# Design review of a minibinder against a Sphingomonas helix-turn-helix transcriptional regulator

The starting design is an 89-residue minibinder that lays its first and fourth helices against a mostly helical patch of the target, a helix-turn-helix transcriptional regulator from Sphingomonas. All structures and outcomes described here are a structural model's predictions, plausible but untested by experiment.

Target sequence: MTAMPSPDTIRERIKFLAAQRGTTLLDLSKRIGRNEAYLQQFIERGSPRRLREDDRLHLAMALDVDERLLGARDPWSPIDASAEVQLALI

Starting design: SEEELARELEEDRRDIAMFTDIAENLVKKGKLSKEDAERFRRALKNPKSDEEAKRIMRKVLEAMDDPIMRELAAEQFRKLIERLRRRAQ

This is the structural model for those sequences.
């Protein structure tokens, strides 16, 4: 069973990714359209407990990473494996 | 060139600060000793000590719970050690 990343794991990843890119939580907060303290509050005070979906998307874009690293779910599809299965039925 | 050296030194400073923060968080979680965290910090600042830095980095990686963070940290550590070793000639 694969565990989903906890909010604290996501917070640690964001800190690492920001440092790796030579940017700051203050700058990233502004780049995603939030007040400059937003990501510091998320990371250090734990508020909010989880990022809103649009904040997560914009942060993933700003950091140039897959949104799932920041806690997004895998995409759902009504027919995930069906293309190869349907070809086999022909 | 002088510009390339300045860029590399800034990268070293960022990497060392980043690894110091990782080690401090592991100490807070009880997963790394304060002594090893201090040894790590000192080894990262002294390129002649890359074996000590590697030894403690192995402890750090083993203590990390997040496989994504482990892979990211390992790659960045290799880059740092490579720069330090090259310049210690």

Binder Met18, Ile22, Met69 and Leu72 gather around the target's Phe16, while Ile68 lies against target Arg13 and Leu69. Around them, binder Asp21, Lys29 and Asp66 form salt bridges with target Lys15, Glu12 and Arg13, respectively. The binder's Gln76 hydrogen-bonds to target Gln20, and its Arg14 reaches Gly22 in a target loop. Each design below makes replacements in the best binder so far, called the incumbent.

Design 1. L72I replaces the helix 4 leucine that rests on target Phe16. The replacement is predicted to impair binding. Ile72 still meets the ring, but contacts with target Ala19 and Thr9 and the salt bridge to target Lys15 are lost. Branching next to the backbone may shift how the binder sits.

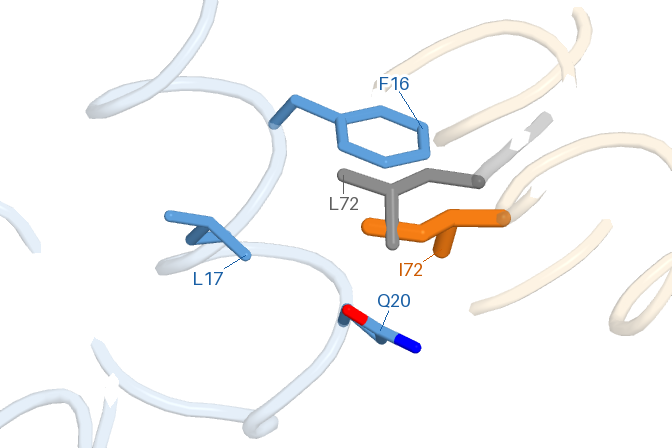
L72I is shown near target Phe16, Leu17 and Gln20, with the old side chain gray, the new one orange and target residues blue. Throughout, dashed lines are the polar contacts of just the one model drawn; a bond that most other predictions lack is treated as absent in the text.

Design 2. M18F/I22Y/M69Y puts aromatic rings at three positions touching target Phe16, of which Met18 also meets target Ala19 and Met69 target Arg13. This is a far poorer predicted binder than the incumbent. No reliable placement emerges, plausibly because the rings crowd one another, though no single replacement can be blamed.

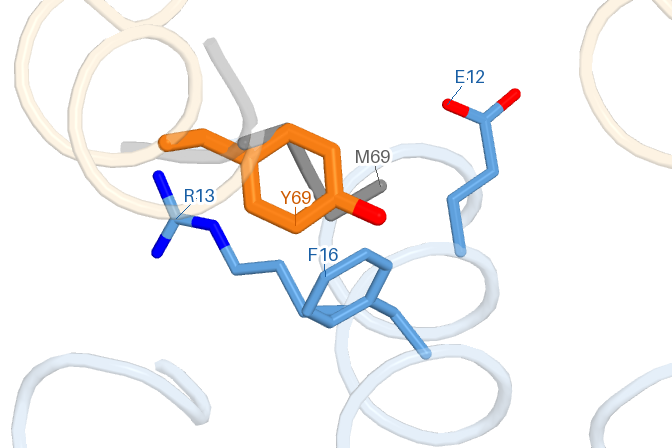
M69Y is laid onto the earlier design's pose beside target Glu12, Arg13 and Phe16.

Design 3. M69W changes only the helix 4 methionine lying against target Arg13 and Phe16. It is computed to be strongly unfavorable. The binder has no well-defined position on the target, which suggests that a space suited to a flexible chain cannot take a rigid indole.

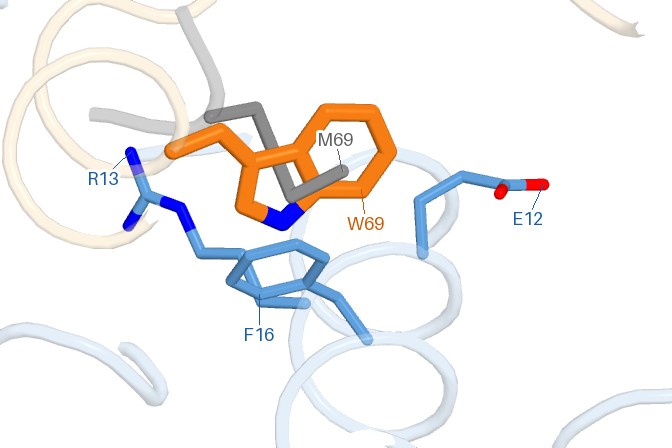
M69W appears with target Glu12, Arg13 and Phe16.

Design 4. M18F/N25F/L72I alters two neighbors of target Phe16, along with Asn25, a helix 1 residue that grazes target Lys15. The design underperforms in silico by a wide margin. Its bound arrangement is uncertain. L72I is already unfavorable alone, and the two rings may add crowding.

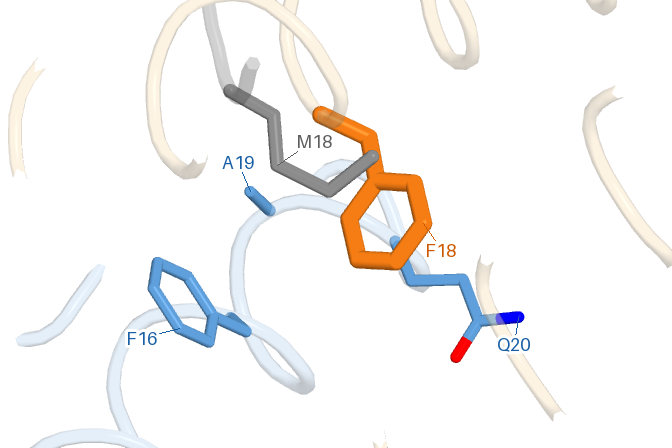
M18F is drawn with target Phe16, Ala19 and Gln20.

Design 5. R14Y exchanges the helix 1 arginine lying over target Gly22 for tyrosine. The result is a poorer predicted binder. Without a dependable pose, contacts cannot explain the loss, although a ring may follow the target's loop less readily than a long, flexible chain.

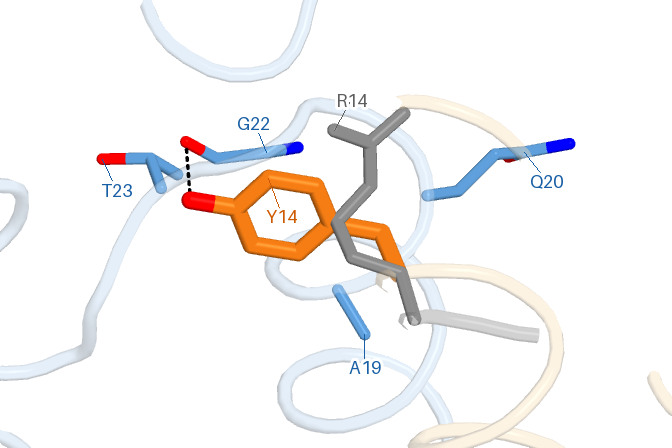
R14Y is shown alongside target Ala19, Gln20, Gly22 and Thr23.

Design 6. M18W/D21Q/A73Q replaces the methionine on target Phe16 and Ala19, the aspartate paired with target Lys15, and a helix 4 alanine at the fringe of target Phe16. Together they are predicted to impair binding severely. The model cannot settle on a complex. Bulk at position 18 is one possible cause, but it is not isolated.

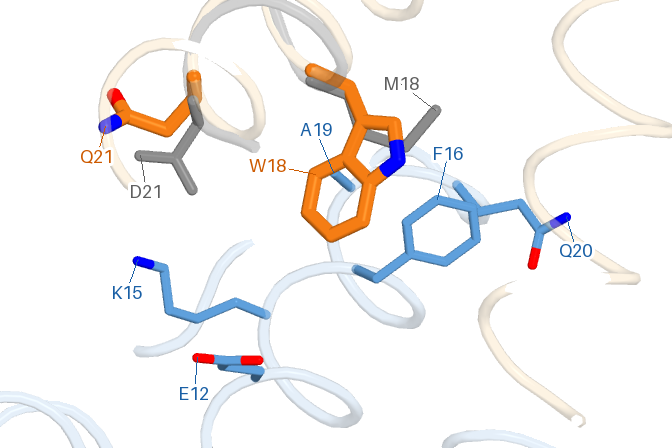
M18W and D21Q are overlaid on the earlier design's pose with target Glu12, Lys15, Phe16, Ala19 and Gln20.

Design 7. R14P/N25H changes the arginine on target Gly22 and the asparagine just within reach of target Lys15. The modelled interface deteriorates, and the starting design remains the incumbent. His25 lies against target Glu12 and hydrogen-bonds to it, but Pro14 makes no lasting contact, and binder Asp21 loses its salt bridge. Proline, which lacks a backbone amide hydrogen, may also disturb helix 1.

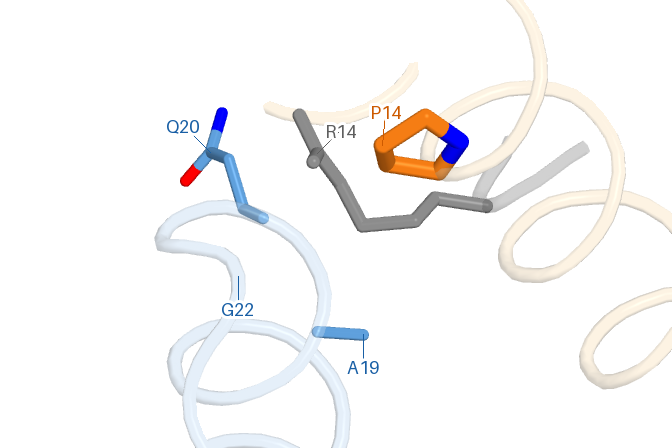
R14P appears with target Ala19, Gln20 and Gly22.

Design 8. M18A cuts the helix 1 side chain on target Phe16 and Ala19 down to a methyl group. It is predicted to improve binding, and this design becomes the incumbent. Ala18 still touches target Phe16, binder Phe19 and Gln76 now join it there, and Leu72 reaches target Leu17. The methionine probably holds the surfaces apart, whereas alanine lets its neighbors close in.

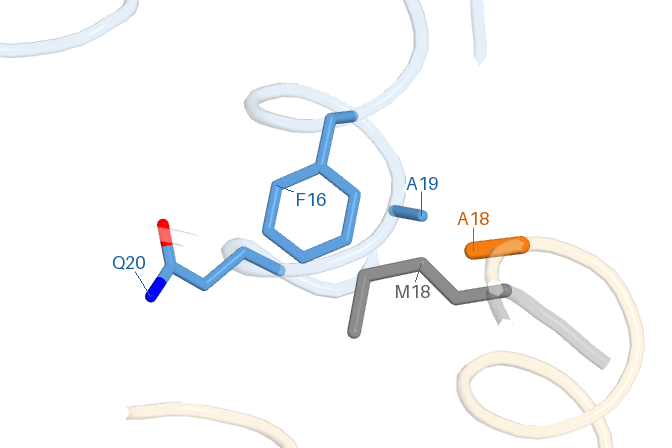
M18A is shown with target Phe16, Ala19 and Gln20.

Design 9. D21I/L72M replaces the aspartate bridging to target Lys15 and the leucine on target Phe16 and Leu17. The pair outperforms the incumbent in silico and is carried forward. Ile21 rests against target Lys15, presumably along its hydrocarbon stem, and Met72 holds target Phe16. Binder Arg14 gains target Gln20 and Arg21, and Asn25 hydrogen-bonds to target Glu12, while binder Phe19 and Gln76 leave target Phe16. Helix 1 may be better seated, though the credit cannot be divided between the replacements.

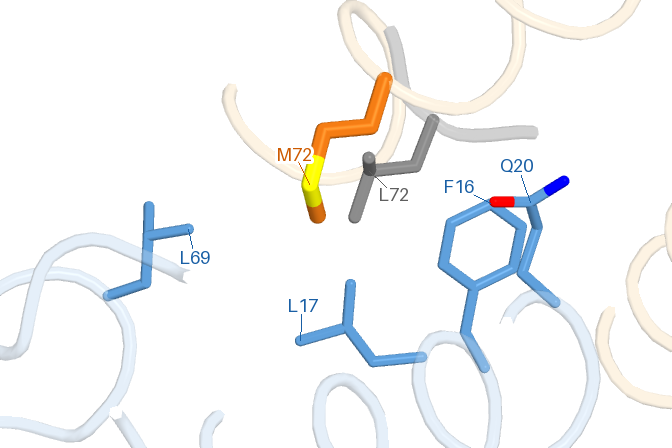
L72M is drawn among target Phe16, Leu17, Gln20 and Leu69.

Design 10. A73L enlarges the helix 4 alanine that only brushes target Phe16. The replacement is computed to be unfavorable. Leu73 engages the ring no more than alanine does, and binder Ala18 gains a contact with target Ala19, so the contacts do not account for the loss.

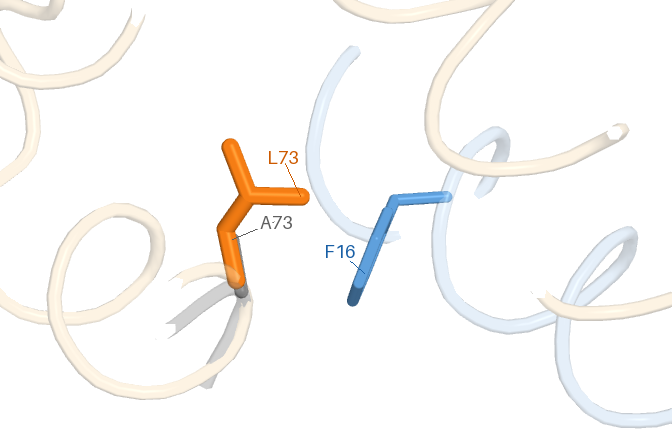
A73L appears next to target Phe16.

Design 11. A18Q/N25H/D36E changes the alanine now on target Phe16 and Gln20, the asparagine bonded to target Glu12, and a helix 2 aspartate with no regular target partner. A much poorer predicted binder results. It cannot be placed with confidence, perhaps because glutamine returns bulk to position 18, although the other replacements may contribute.

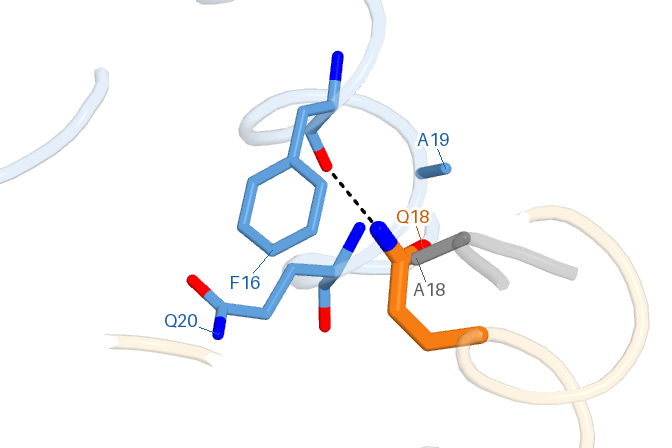
A18Q is shown beside target Phe16, Ala19 and Gln20.

Design 12. R14Y/D15S/I21W alters three helix 1 residues: the arginine spanning target Gln20, Arg21 and Gly22, an aspartate skimming target Gln20, and the isoleucine on target Lys15. The design underperforms in silico. Trp21 spreads over target Glu12, Lys15 and Phe16, and Met72 reaches target Leu17, but neither Tyr14 nor Ser15 holds target Gln20. Since R14Y is also unfavorable alone, losing the arginine may outweigh the added packing.

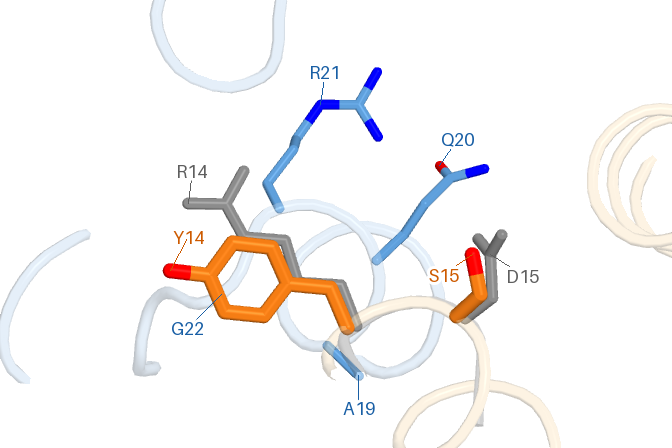
R14Y and D15S are drawn with target Ala19, Gln20, Arg21 and Gly22.

Design 13. E11L/F19L/Q76E replaces two helix 1 residues that lack a persistent target contact, plus the helix 4 glutamine leaning on target Gln20. The modelled interface improves, and all three replacements pass into the new incumbent. Glu76 keeps that contact and adds a hydrogen bond, Leu19 grazes target Phe16, Leu11 stays unengaged, and binder Ala18 picks up target Ala19. A carboxylate is a good acceptor for a glutamine amide, which may explain the gain, but Q76E is not tested alone.

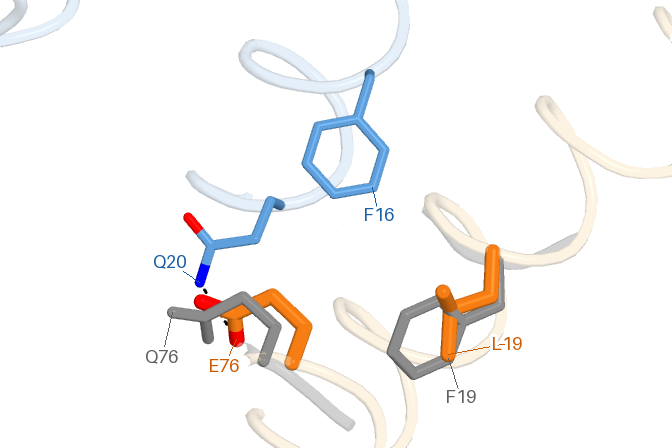
Q76E and F19L appear with target Phe16 and Gln20.

Design 14. A18F/N25F/M72I changes the alanine set against target Phe16, Ala19 and Gln20, the asparagine bonded to target Glu12, and the methionine on target Phe16. The modelled interface deteriorates sharply. Phe18 keeps the same neighbors and Phe25 covers target Glu12 and Phe16, but Ile72 merely skims target Gln20. Target Glu12 loses both its hydrogen bond and its salt bridge with binder Lys29. Binder Ile21 moves from target Lys15 to Phe16, Arg14 releases target Gln20, and Met69 gains target Leu17. The pattern suggests a binder pushed out of register.

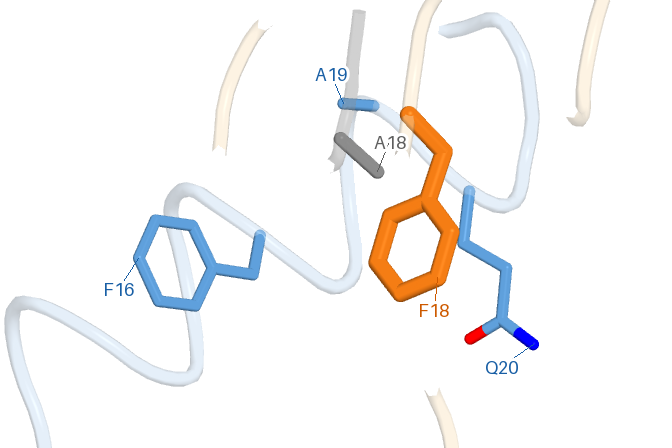
A18F is shown against target Phe16, Ala19 and Gln20.

Design 15. K45E reverses the charge of a helix 2 lysine that makes no sustained contact with the target. Predicted binding is essentially unchanged, and the incumbent stays. Glu45 finds no partner either, as expected of a position away from the interface.

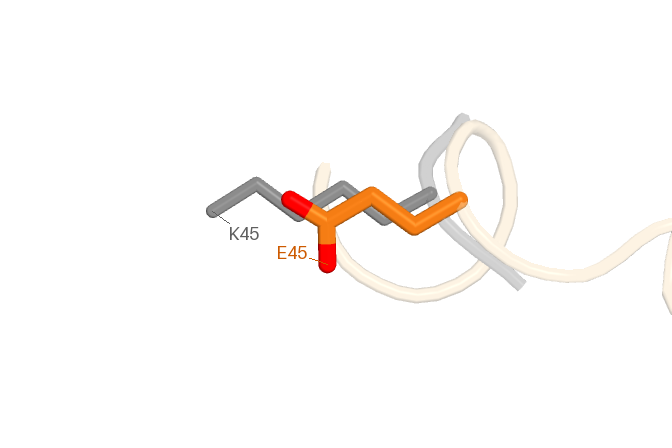
K45E is shown with no target residue near enough to draw.

Design 16. L19R/M69E puts charges in place of the leucine at the edge of target Phe16 and the methionine lying across target Glu12, Arg13 and Phe16. The combination is computed to be highly unfavorable. No trustworthy pose results. Although glutamate could in principle pair with target Arg13, it probably strips nonpolar cover from the ring and repels target Glu12. Binder Arg19 may add to the cost.

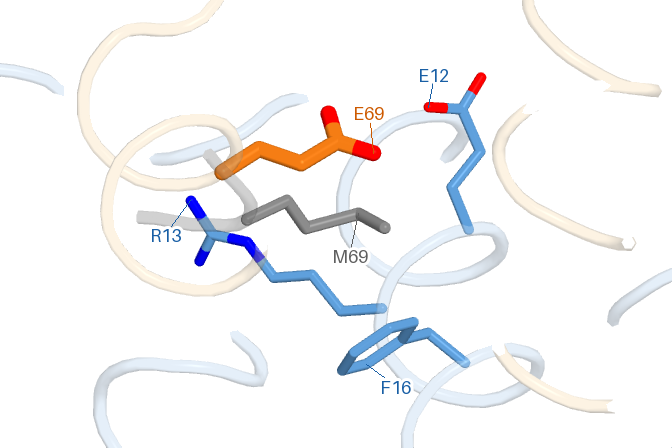
M69E is superimposed on the earlier design's pose near target Glu12, Arg13 and Phe16.

Design 17. A18F/D66W replaces the alanine facing target Phe16, Ala19 and Gln20, and the loop aspartate that touches target Thr9 and pairs with target Arg13. These replacements are predicted to impair binding greatly. The binder's position is unresolved. Tryptophan cannot form the salt bridge, and phenylalanine likely crowds a close approach, so either could be responsible.

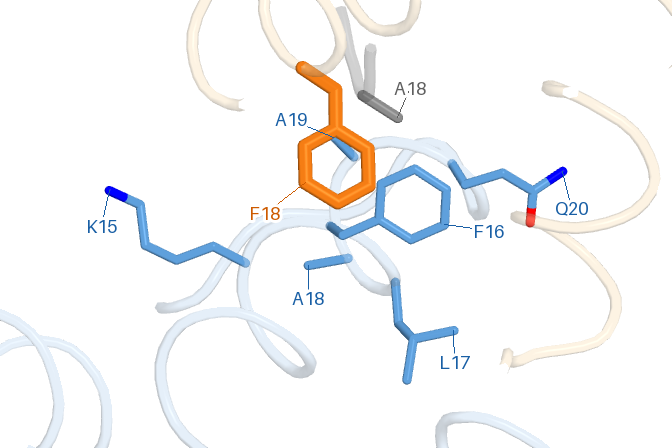
A18F is laid onto the earlier design's pose, with the target stretch from Lys15 to Gln20.

Design 18. D15R/A18D/I68V changes the aspartate bordering target Gln20, the alanine on target Phe16, Ala19 and Gln20, and the helix 4 isoleucine on target Arg13 and Leu69. In silico, the design underperforms the incumbent heavily. It has no clear binding mode. Burying a charge at position 18 is a plausible penalty, and the shorter valine may lose packing as well.

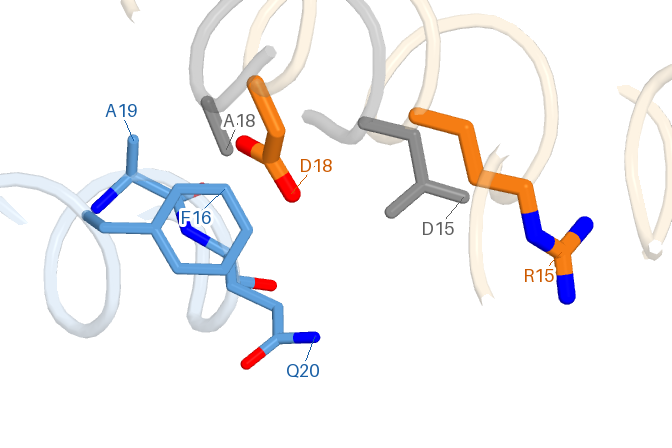
A18D and D15R appear with target Phe16, Ala19 and Gln20.

The best design overall is design 13, which carries E11L/M18A/F19L/D21I/L72M/Q76E. It is a far better predicted binder than the starting design, and its interface is modelled with confidence.

Final design: SEEELARELELDRRDIAALTIIAENLVKKGKLSKEDAERFRRALKNPKSDEEAKRIMRKVLEAMDDPIMREMAAEEFRKLIERLRRRAQ

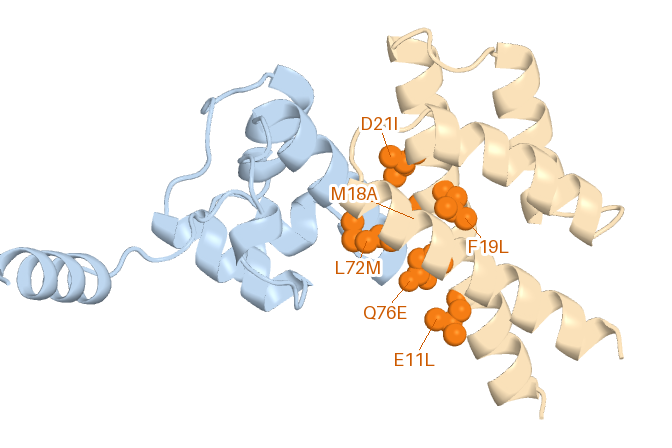
The whole final complex is shown with the target pale blue, the binder pale orange and the side chains that differ from the start as orange spheres.

The predictions favor a binder that surrounds target Phe16 with small or aliphatic side chains: Ala18 and Ile22 on helix 1, and the flexible Met69 and Met72 on helix 4, with Ile68 covering target Arg13 and Leu69 nearby. The clearest preference is for a small residue at binder position 18. Alanine is favorable there on its own, and every design that introduces phenylalanine, tryptophan, glutamine or aspartate there fares far worse, though always alongside other replacements.

Around this center, the favored arrangement keeps binder Arg14 across target Gln20, Arg21 and Gly22, with a hydrogen bond to the backbone of target Arg21. Binder Asn25 and Lys29 engage target Glu12, Asp66 pairs with target Arg13, and Glu76 hydrogen-bonds to target Gln20. Target Lys15 appears not to require a salt bridge and accepts nonpolar contact from Ile21. Binder Lys28 places a like charge near that lysine, and the effect of replacing it is untested.

The predictions argue against tryptophan at binder position 69, isoleucine at 72, leucine at 73 and tyrosine at 14, each unfavorable alone. With less certainty, because the evidence comes from combined replacements, they also discourage bulk or charge at 18, tyrosine or glutamate at 69, rings at 25, proline at 14 and loss of the aspartate at 66. On this surface, a close fit appears to count for more than larger side chains.